Mutations in a nanobody against HypA

The target was the hydrogenase maturation factor HypA from Lolliginicoccus.

Target sequence: MHELAITESIVDAVCEHAAGRRVRSVQVEIGALCAVVPDAMHFCFDLATAGTIADGAALDLDIITARARCKACDREFVLVDMILLCDCGSADVDVITGREMCIKSMKVG

Starting nanobody, numbered sequentially along the chain: DVQLQESGGGLVQAGGSLRLSCAASGSKLTDHMTGWWRQAPGKEREFVARINLKGKPYLADSVKGRFTISIDSAENTLALQMNRLKPEDTAVYYCFAHLDSMYWGQGTQVTVSS

Backbone model:
């Protein structure tokens, strides 16, 4: 569900921007907090491109490390288990990275 | 788990029509990407048609204008209308459904005689 819905949205955007040109590859940034499984993303992408101008295109996934800043103690730290909690005990944190879901580039022709 | 059963295959002369049906149980087809692949003897499985999660159909270039894919949500069945059939359409046709897992039917034979 998650990966299929994401890849369908990516393919829709890619095909719209390609303006009739054949899509050869797509580079996508996905934040670690999105909790996607890379192999599932590749499988769903192949399914979602079938019968489109992006059929057979390579998918390059860039998983972006999740980072947060604590508002209580001002420390920056890596989120490894998706729990938004600082070592100081505060849950008052700002997510800096890790929620990305964007097409970085695509190659056409 | 989704259980898929194809029907409607058979022998037809070139230029004829067949309608394949895929009955689903265990889940709603409209919650999945669904479609058809086919495999001719000695060849790899080939994409035919699919409907995405938003209900938009996609067809392989080789069947565009001849085949139509649809879902009957009330009957929970996927259909493939195949018109102007060619001998090259001869294959076993498999329906599939995918969301988190990939489910396949057992296939139905379509044979187009010249």
């Amino acid at each position: 569900m998650h990966e299929l819905a994401i890849t369908e949205s990516i393919v829709d955007a890619v095909c719209e921007h390609a303006a009739g040109r054949r899509v050869r590859s797509v580079q996508v940034e996905i934040g670690a907090l999105c909790a996607v499984v890379p192999d599932a993303m590749h499988f769903c992408f192949d399914l979602a491109t079938a019968g489109t101008i992006a059929d057979g295109a390579a998918l390059d996934l860039d998983i972006i490390t999740a980072r947060a800043r604590c508002k209580a103690c001002d420390r920056e730290f890596v989120l490894v288990d998706m729990i938004l909690l600082c070592d100081c005990g505060s849950a008052d944190v700002d997510v800096i990275t890790g929620r990305e879901m964007c097409i970085k580039s695509m190659k056409v022709g | 788990d989704v259980q898929l059963q194809e029907s409607g295959g058979g022998l037809v002369q070139a230029g004829g029509s067949l309608r394949l049906s895929c009955a689903a149980s265990g889940s709603k087809l409209t919650d999945h990407m669904t479609g058809w692949w086919r495999q001719a003897p000695g060849k790899e499985r080939e994409f035919v048609a699919r409907i995405n999660l938003k209900g938009k159909p996609y067809l392989a270039d080789s069947v565009k204008g001849r085949f139509t894919i649809s879902i009957d949500s009330a009957e929970n069945t996927l259909a493939l209308q195949m018109n102007r059939l060619k001998p090259e359409d001869t294959a076993v046709y498999y329906c599939f459904a995918h969301l988190d897992s990939m489910y396949w039917g057992q296939g139905t034979q379509v044979t187009v005689s010249s």

All structures and binding effects were computed, not measured.

1. Design 1 changed R to M at position 50 in CDR2 and D to G at position 100 in CDR3. All told, the variant was predicted to bind far more weakly than its parent, the starting nanobody. R50 had hydrogen-bonded to the backbone of target L47, A48 and A50, and D100 to that of target M1. Neither replacement side chain could make such bonds, and no reliable complex emerged, though the two losses could not be separated.

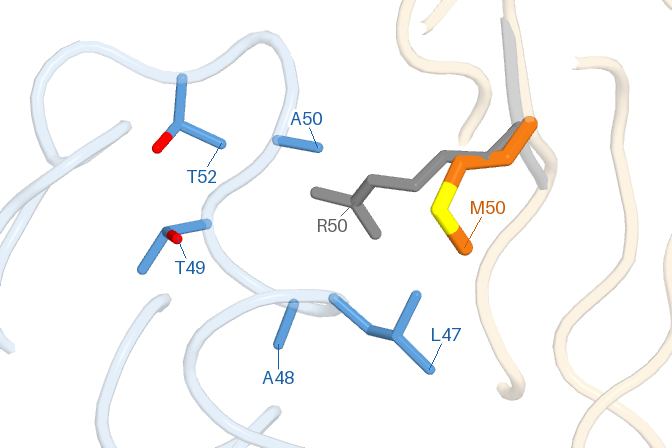
R to M at position 50, overlaid on the parent's pose near target L47, A48 and A50, with the old side chain gray, the new one orange and target residues blue. Throughout, dashed lines are the polar contacts of just the one model drawn; the discussion ignores those that don't recur across predictions.

2. With S to D introduced at position 101 in CDR3, predicted affinity fell. Neither residue touched the target consistently, so the contacts did not explain the drop. The parent was kept.

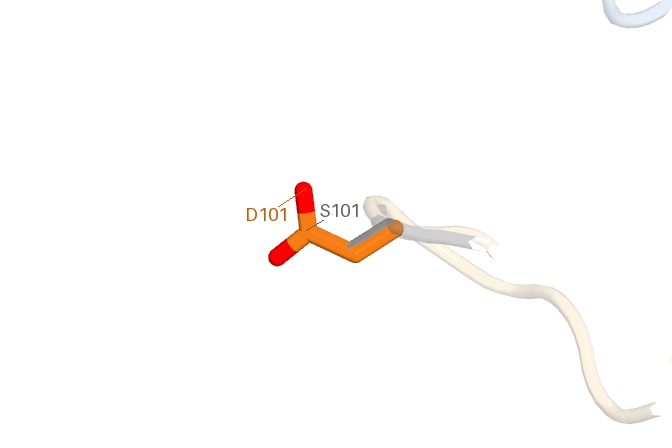
S to D at position 101, with no target residue close enough to draw.

3. Binding after H to S at position 98 and L to V at position 99, both in CDR3, was predicted to be much weaker. H98 had packed against target L4, F43, C44 and L47, while L99 lay against target M1 and shared a backbone hydrogen bond with it. The variant could not be placed with confidence and was dropped. The smaller side chains may have left this largely hydrophobic patch underfilled.

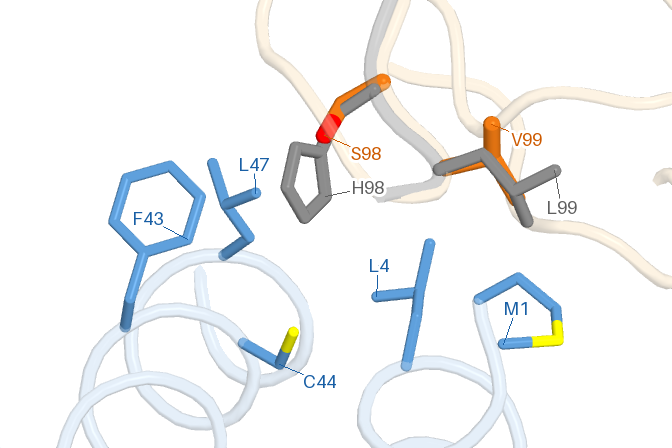
H to S at position 98 and L to V at position 99, with target M1, L4, F43, C44 and L47.

4. Design 4, Y to R at position 58 in CDR2, was expected to bind the target far more weakly. Y58 had rested on target T52, whereas the variant had no dependable binding arrangement. A flexible, charged chain was probably a poor substitute for the flat ring, and Y58 stayed.

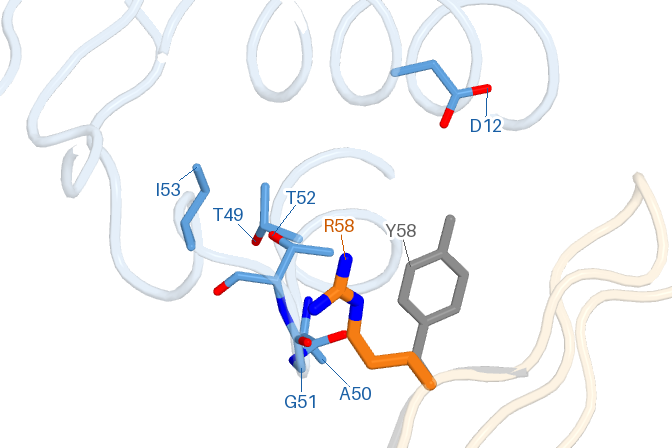
Y to R at position 58, overlaid on the parent's pose near target G51 and T52.

5. With L to K introduced at position 59 in CDR2, computed affinity rose. Both residues only grazed target G51, although binder D100 now packed against target M1. Lysine may have suited a position at the edge of the interface, but the contacts gave no direct explanation. This design became the parent.

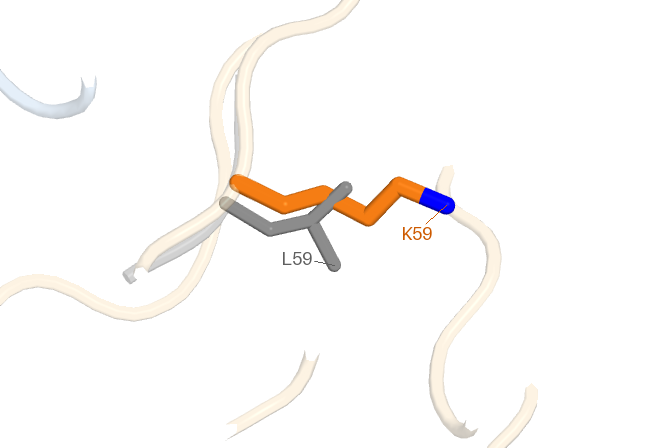
L to K at position 59, with no target residue within drawing range.

6. Binding after R to S at position 50 and K to F at position 54, both in CDR2, was modelled as much weaker. Serine was too short to replace the arginine's bonds to the target backbone, and phenylalanine could not keep the salt bridge from K54 to target D12. No credible complex was found. Either loss could have been responsible, and both mutations were discarded.

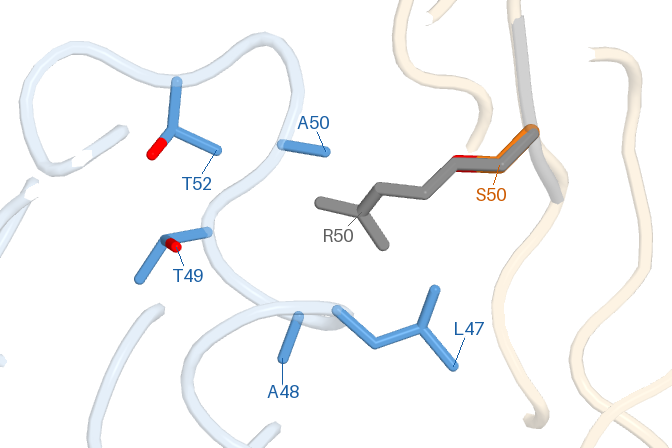
R to S at position 50, overlaid on the parent's pose near target L47, A48 and A50.

7. The variant with L to E at position 53 in CDR2 was predicted to bind far more weakly. L53 had packed against target L4, A5 and E8, with its backbone hydrogen-bonded to E8. The variant's placement was uncertain, plausibly because glutamate removed hydrophobic contact and brought a negative charge beside target E8. L53 was retained.

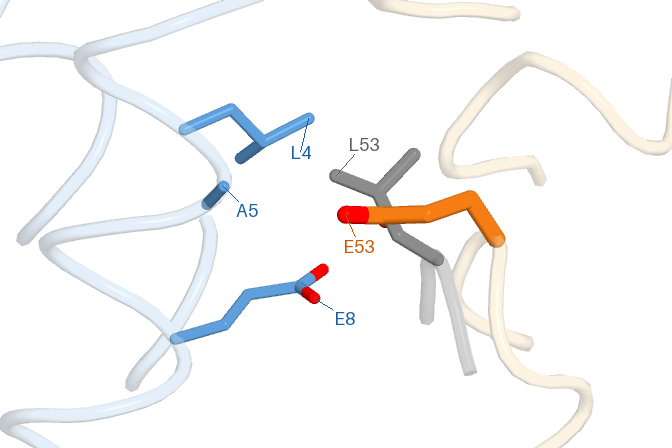
L to E at position 53, overlaid on the parent's pose near target L4, A5 and E8.

8. With H to L introduced at position 98, predicted affinity declined. Leucine touched target L4, F43 and L47, just as histidine did in the parent, but binder R50 stopped packing against target A50. Hydrophobicity alone seemed insufficient here, and a flat ring may have fitted better. The parent stood.

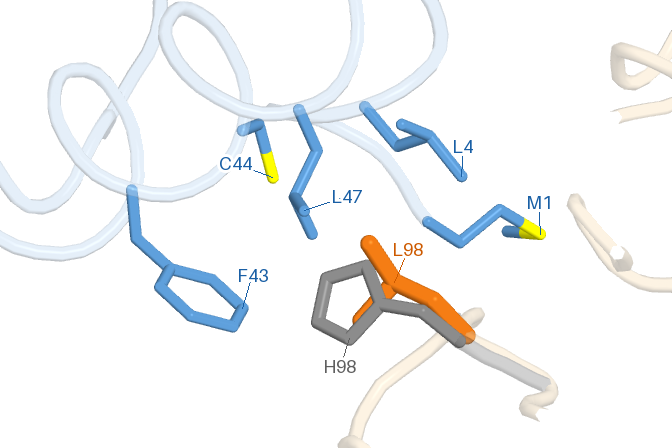
H to L at position 98, with target L4, F43, C44 and L47.

9. Binding after N to H at position 52 in CDR2 and D to W at position 100 was computed to be far weaker. N52 had lain against target E8, and D100 against target M1. The variant had no trustworthy pose and was set aside. Either larger side chain might have crowded the interface.

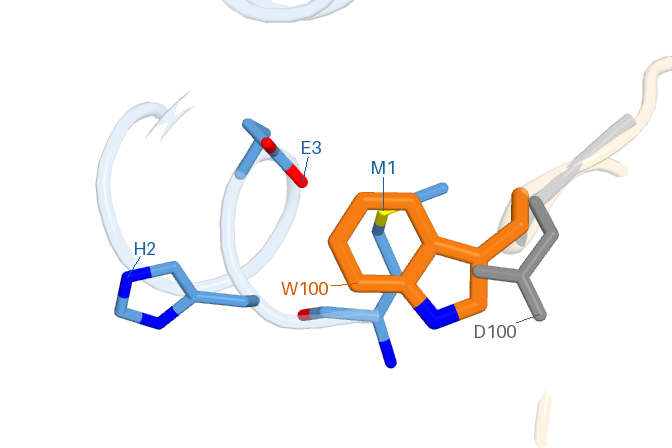
D to W at position 100, overlaid on the parent's pose near target M1, H2 and E3.

10. Design 10, M to A at position 102 in CDR3, was predicted to bind the target more strongly. Alanine kept the methionine's contact with target F43, while binder M33 lost contact with target A48. The long side chain appeared unnecessary, although these contacts did not account for the gain. This design became the parent, carrying K59 and A102.

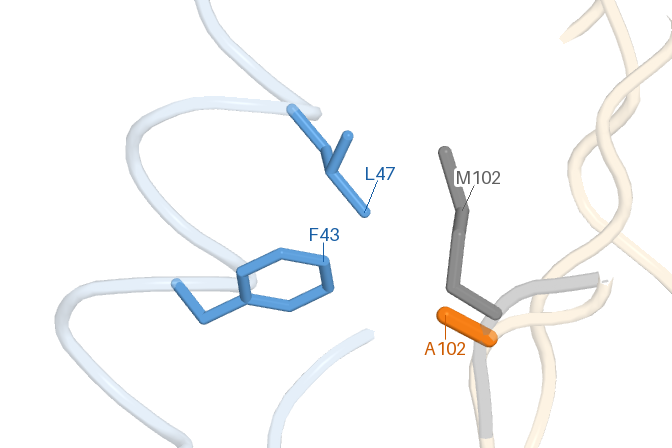
M to A at position 102, with target F43 and L47.

11. With M to S at position 33 in CDR1 and F to L at position 96 in CDR3, modelled affinity fell sharply. Both original residues had packed against target L47. L96 still did, and binder R50 gained contact with it, but S33 only brushed target L4, E8 and L47. Thinner hydrophobic cover around that leucine was a likely cause, though neither mutation was isolated. Both were dropped.

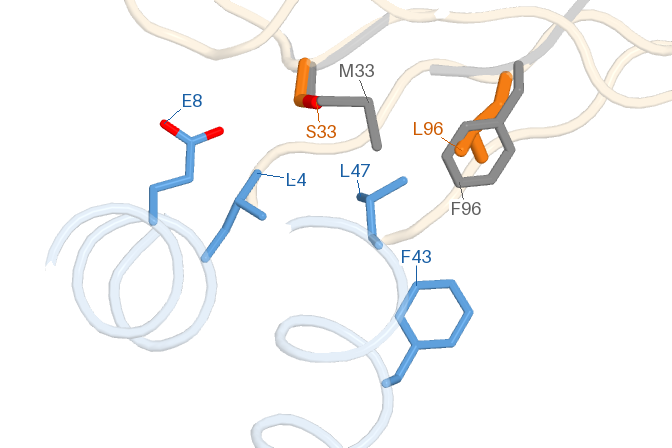
M to S at position 33 and F to L at position 96, with target L4, E8, F43 and L47.

12. Binding after F to Y at position 96 was predicted to be much weaker. F96 had packed against target L47, and adding a hydroxyl left no convincing complex. The site may have lacked room for that polar group, or a hydrogen-bond partner for it. F96 stayed.

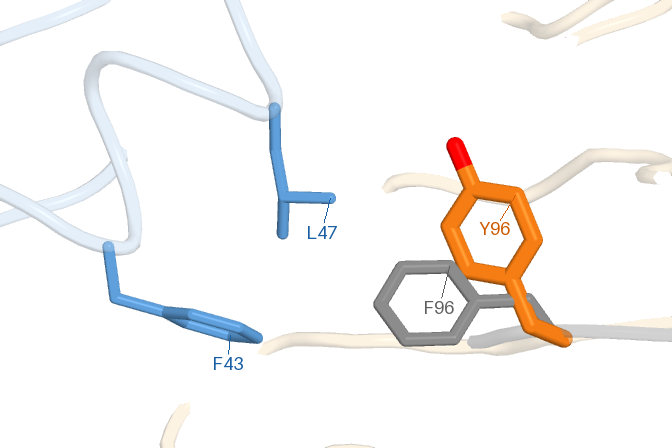
F to Y at position 96, with target F43 and L47.

13. All told, the variant with H to Y at position 32 in CDR1 was expected to bind about as well as the parent. Neither ring made lasting contact with the target, consistent with a position outside the interface. The mutation was not carried forward.

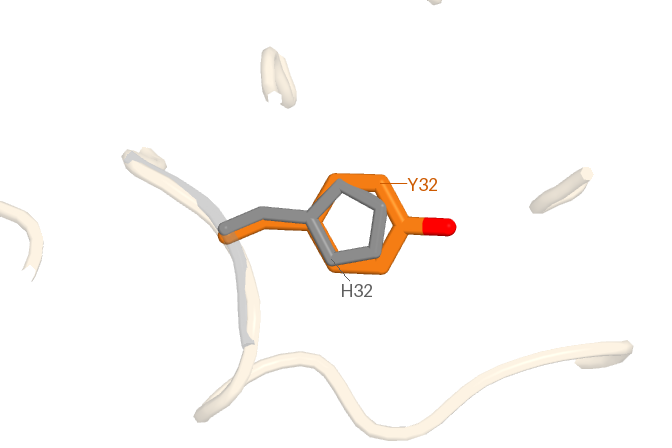
H to Y at position 32, with no target residue near enough to show.

14. With L to H at position 99 and D to S at position 100, predicted affinity held roughly steady. Both original residues had packed against target M1. H99 instead packed against target H2 and hydrogen-bonded to it, while S100 made no persistent contact. The new interactions may have offset those lost, and the parent was kept.

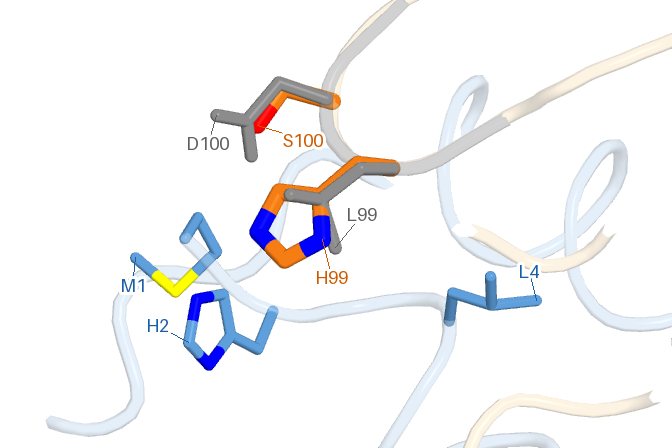
L to H at position 99 and D to S at position 100, with target M1, H2 and L4.

15. Binding after L to V at position 53 was computed to be far weaker. Valine only skimmed target L4 and E8, losing the leucine's contact with target A5 and its backbone hydrogen bond to E8. Together with design 7, this suggested that the position needed both leucine's reach and its hydrophobicity. L53 remained.

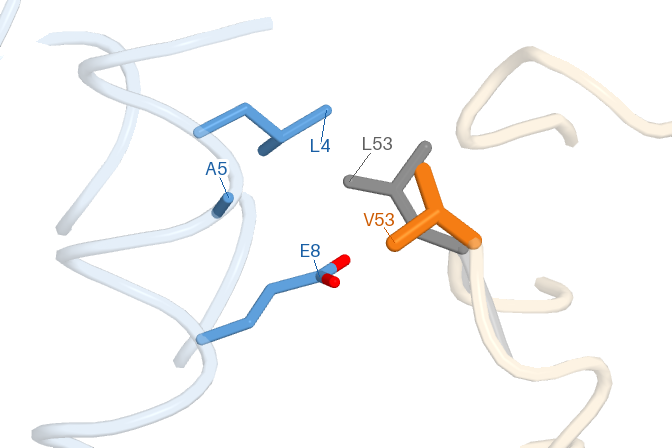
L to V at position 53, with target L4, A5 and E8.

16. Design 16 combined L to V at position 53 with H to E at position 98, and was predicted to bind far more weakly. H98 had packed against target F43 and L47, but the variant gave no reliable complex and was discarded. A carboxylate probably suited that nonpolar patch poorly, yet V53 alone had already been very damaging, so the glutamate's share was unclear.

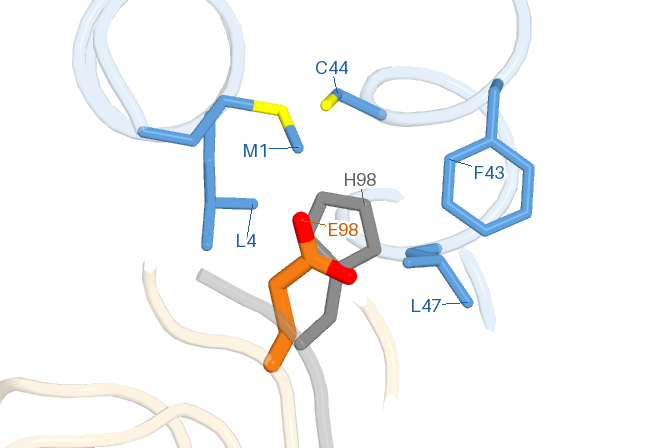
H to E at position 98, with target L4, F43, C44 and L47.

17. With Y to F at position 58 and H to Y at position 98, predicted affinity rose. F58 kept the tyrosine's contacts with target G51 and T52. Y98 packed against target L4 and C44 as well as F43 and L47, while binder A102 lost contact with F43. The larger ring may have filled the patch better, although the gain could not be assigned to either mutation alone. Both were kept.

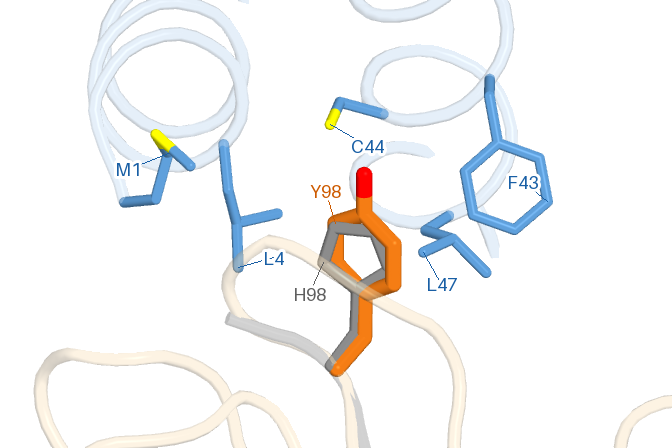
H to Y at position 98, with target L4, F43, C44 and L47.

Design 17 was the best overall, carrying Y to F at position 58, L to K at position 59, H to Y at position 98 and M to A at position 102. It was predicted to bind far more strongly than the starting nanobody, with a confidently modelled interface.

Final sequence: DVQLQESGGGLVQAGGSLRLSCAASGSKLTDHMTGWWRQAPGKEREFVARINLKGKPFKADSVKGRFTISIDSAENTLALQMNRLKPEDTAVYYCFAYLDSAYWGQGTQVTVSS

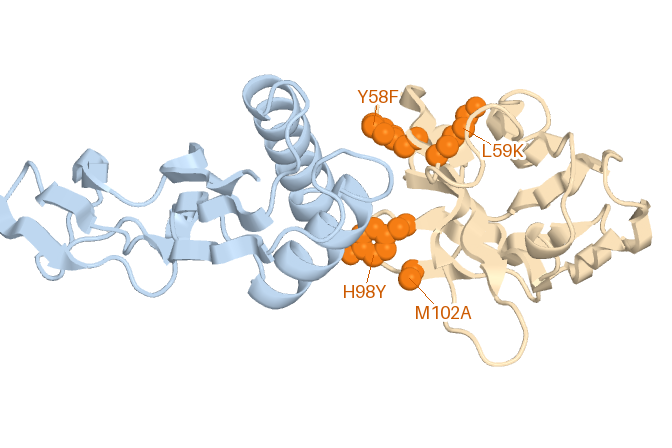
The final complex, with the target pale blue, the binder pale orange and side chains that differ from the start as orange spheres.

The predictions favored hydrophobic cover for the target's helical patch of L4, F43, C44 and L47. The binder supplied this with a ring at position 98, tyrosine in the best design, and with M33, W37 and F96 around target L47. They also favored leucine at binder position 53 against target L4, A5 and E8, and an aromatic ring at position 58 over target G51 and T52, beside binder F47 on target A50 and G51.

The favored designs all kept binder R50 bonded to the backbone of target L47, A48 and A50, binder K54 paired with target D12, and binder N52 against target E8, although these residues were only changed in double mutants. Lysine at binder position 59 and alanine at 102 were preferred for unclear reasons, while positions 32, 99 and 100 tolerated some change. The predictions argued against valine or glutamate at binder position 53, arginine at 58, tyrosine at 96, leucine at 98 and aspartate at 101, and more tentatively against shrinking the side chains at 33, 96 or 98.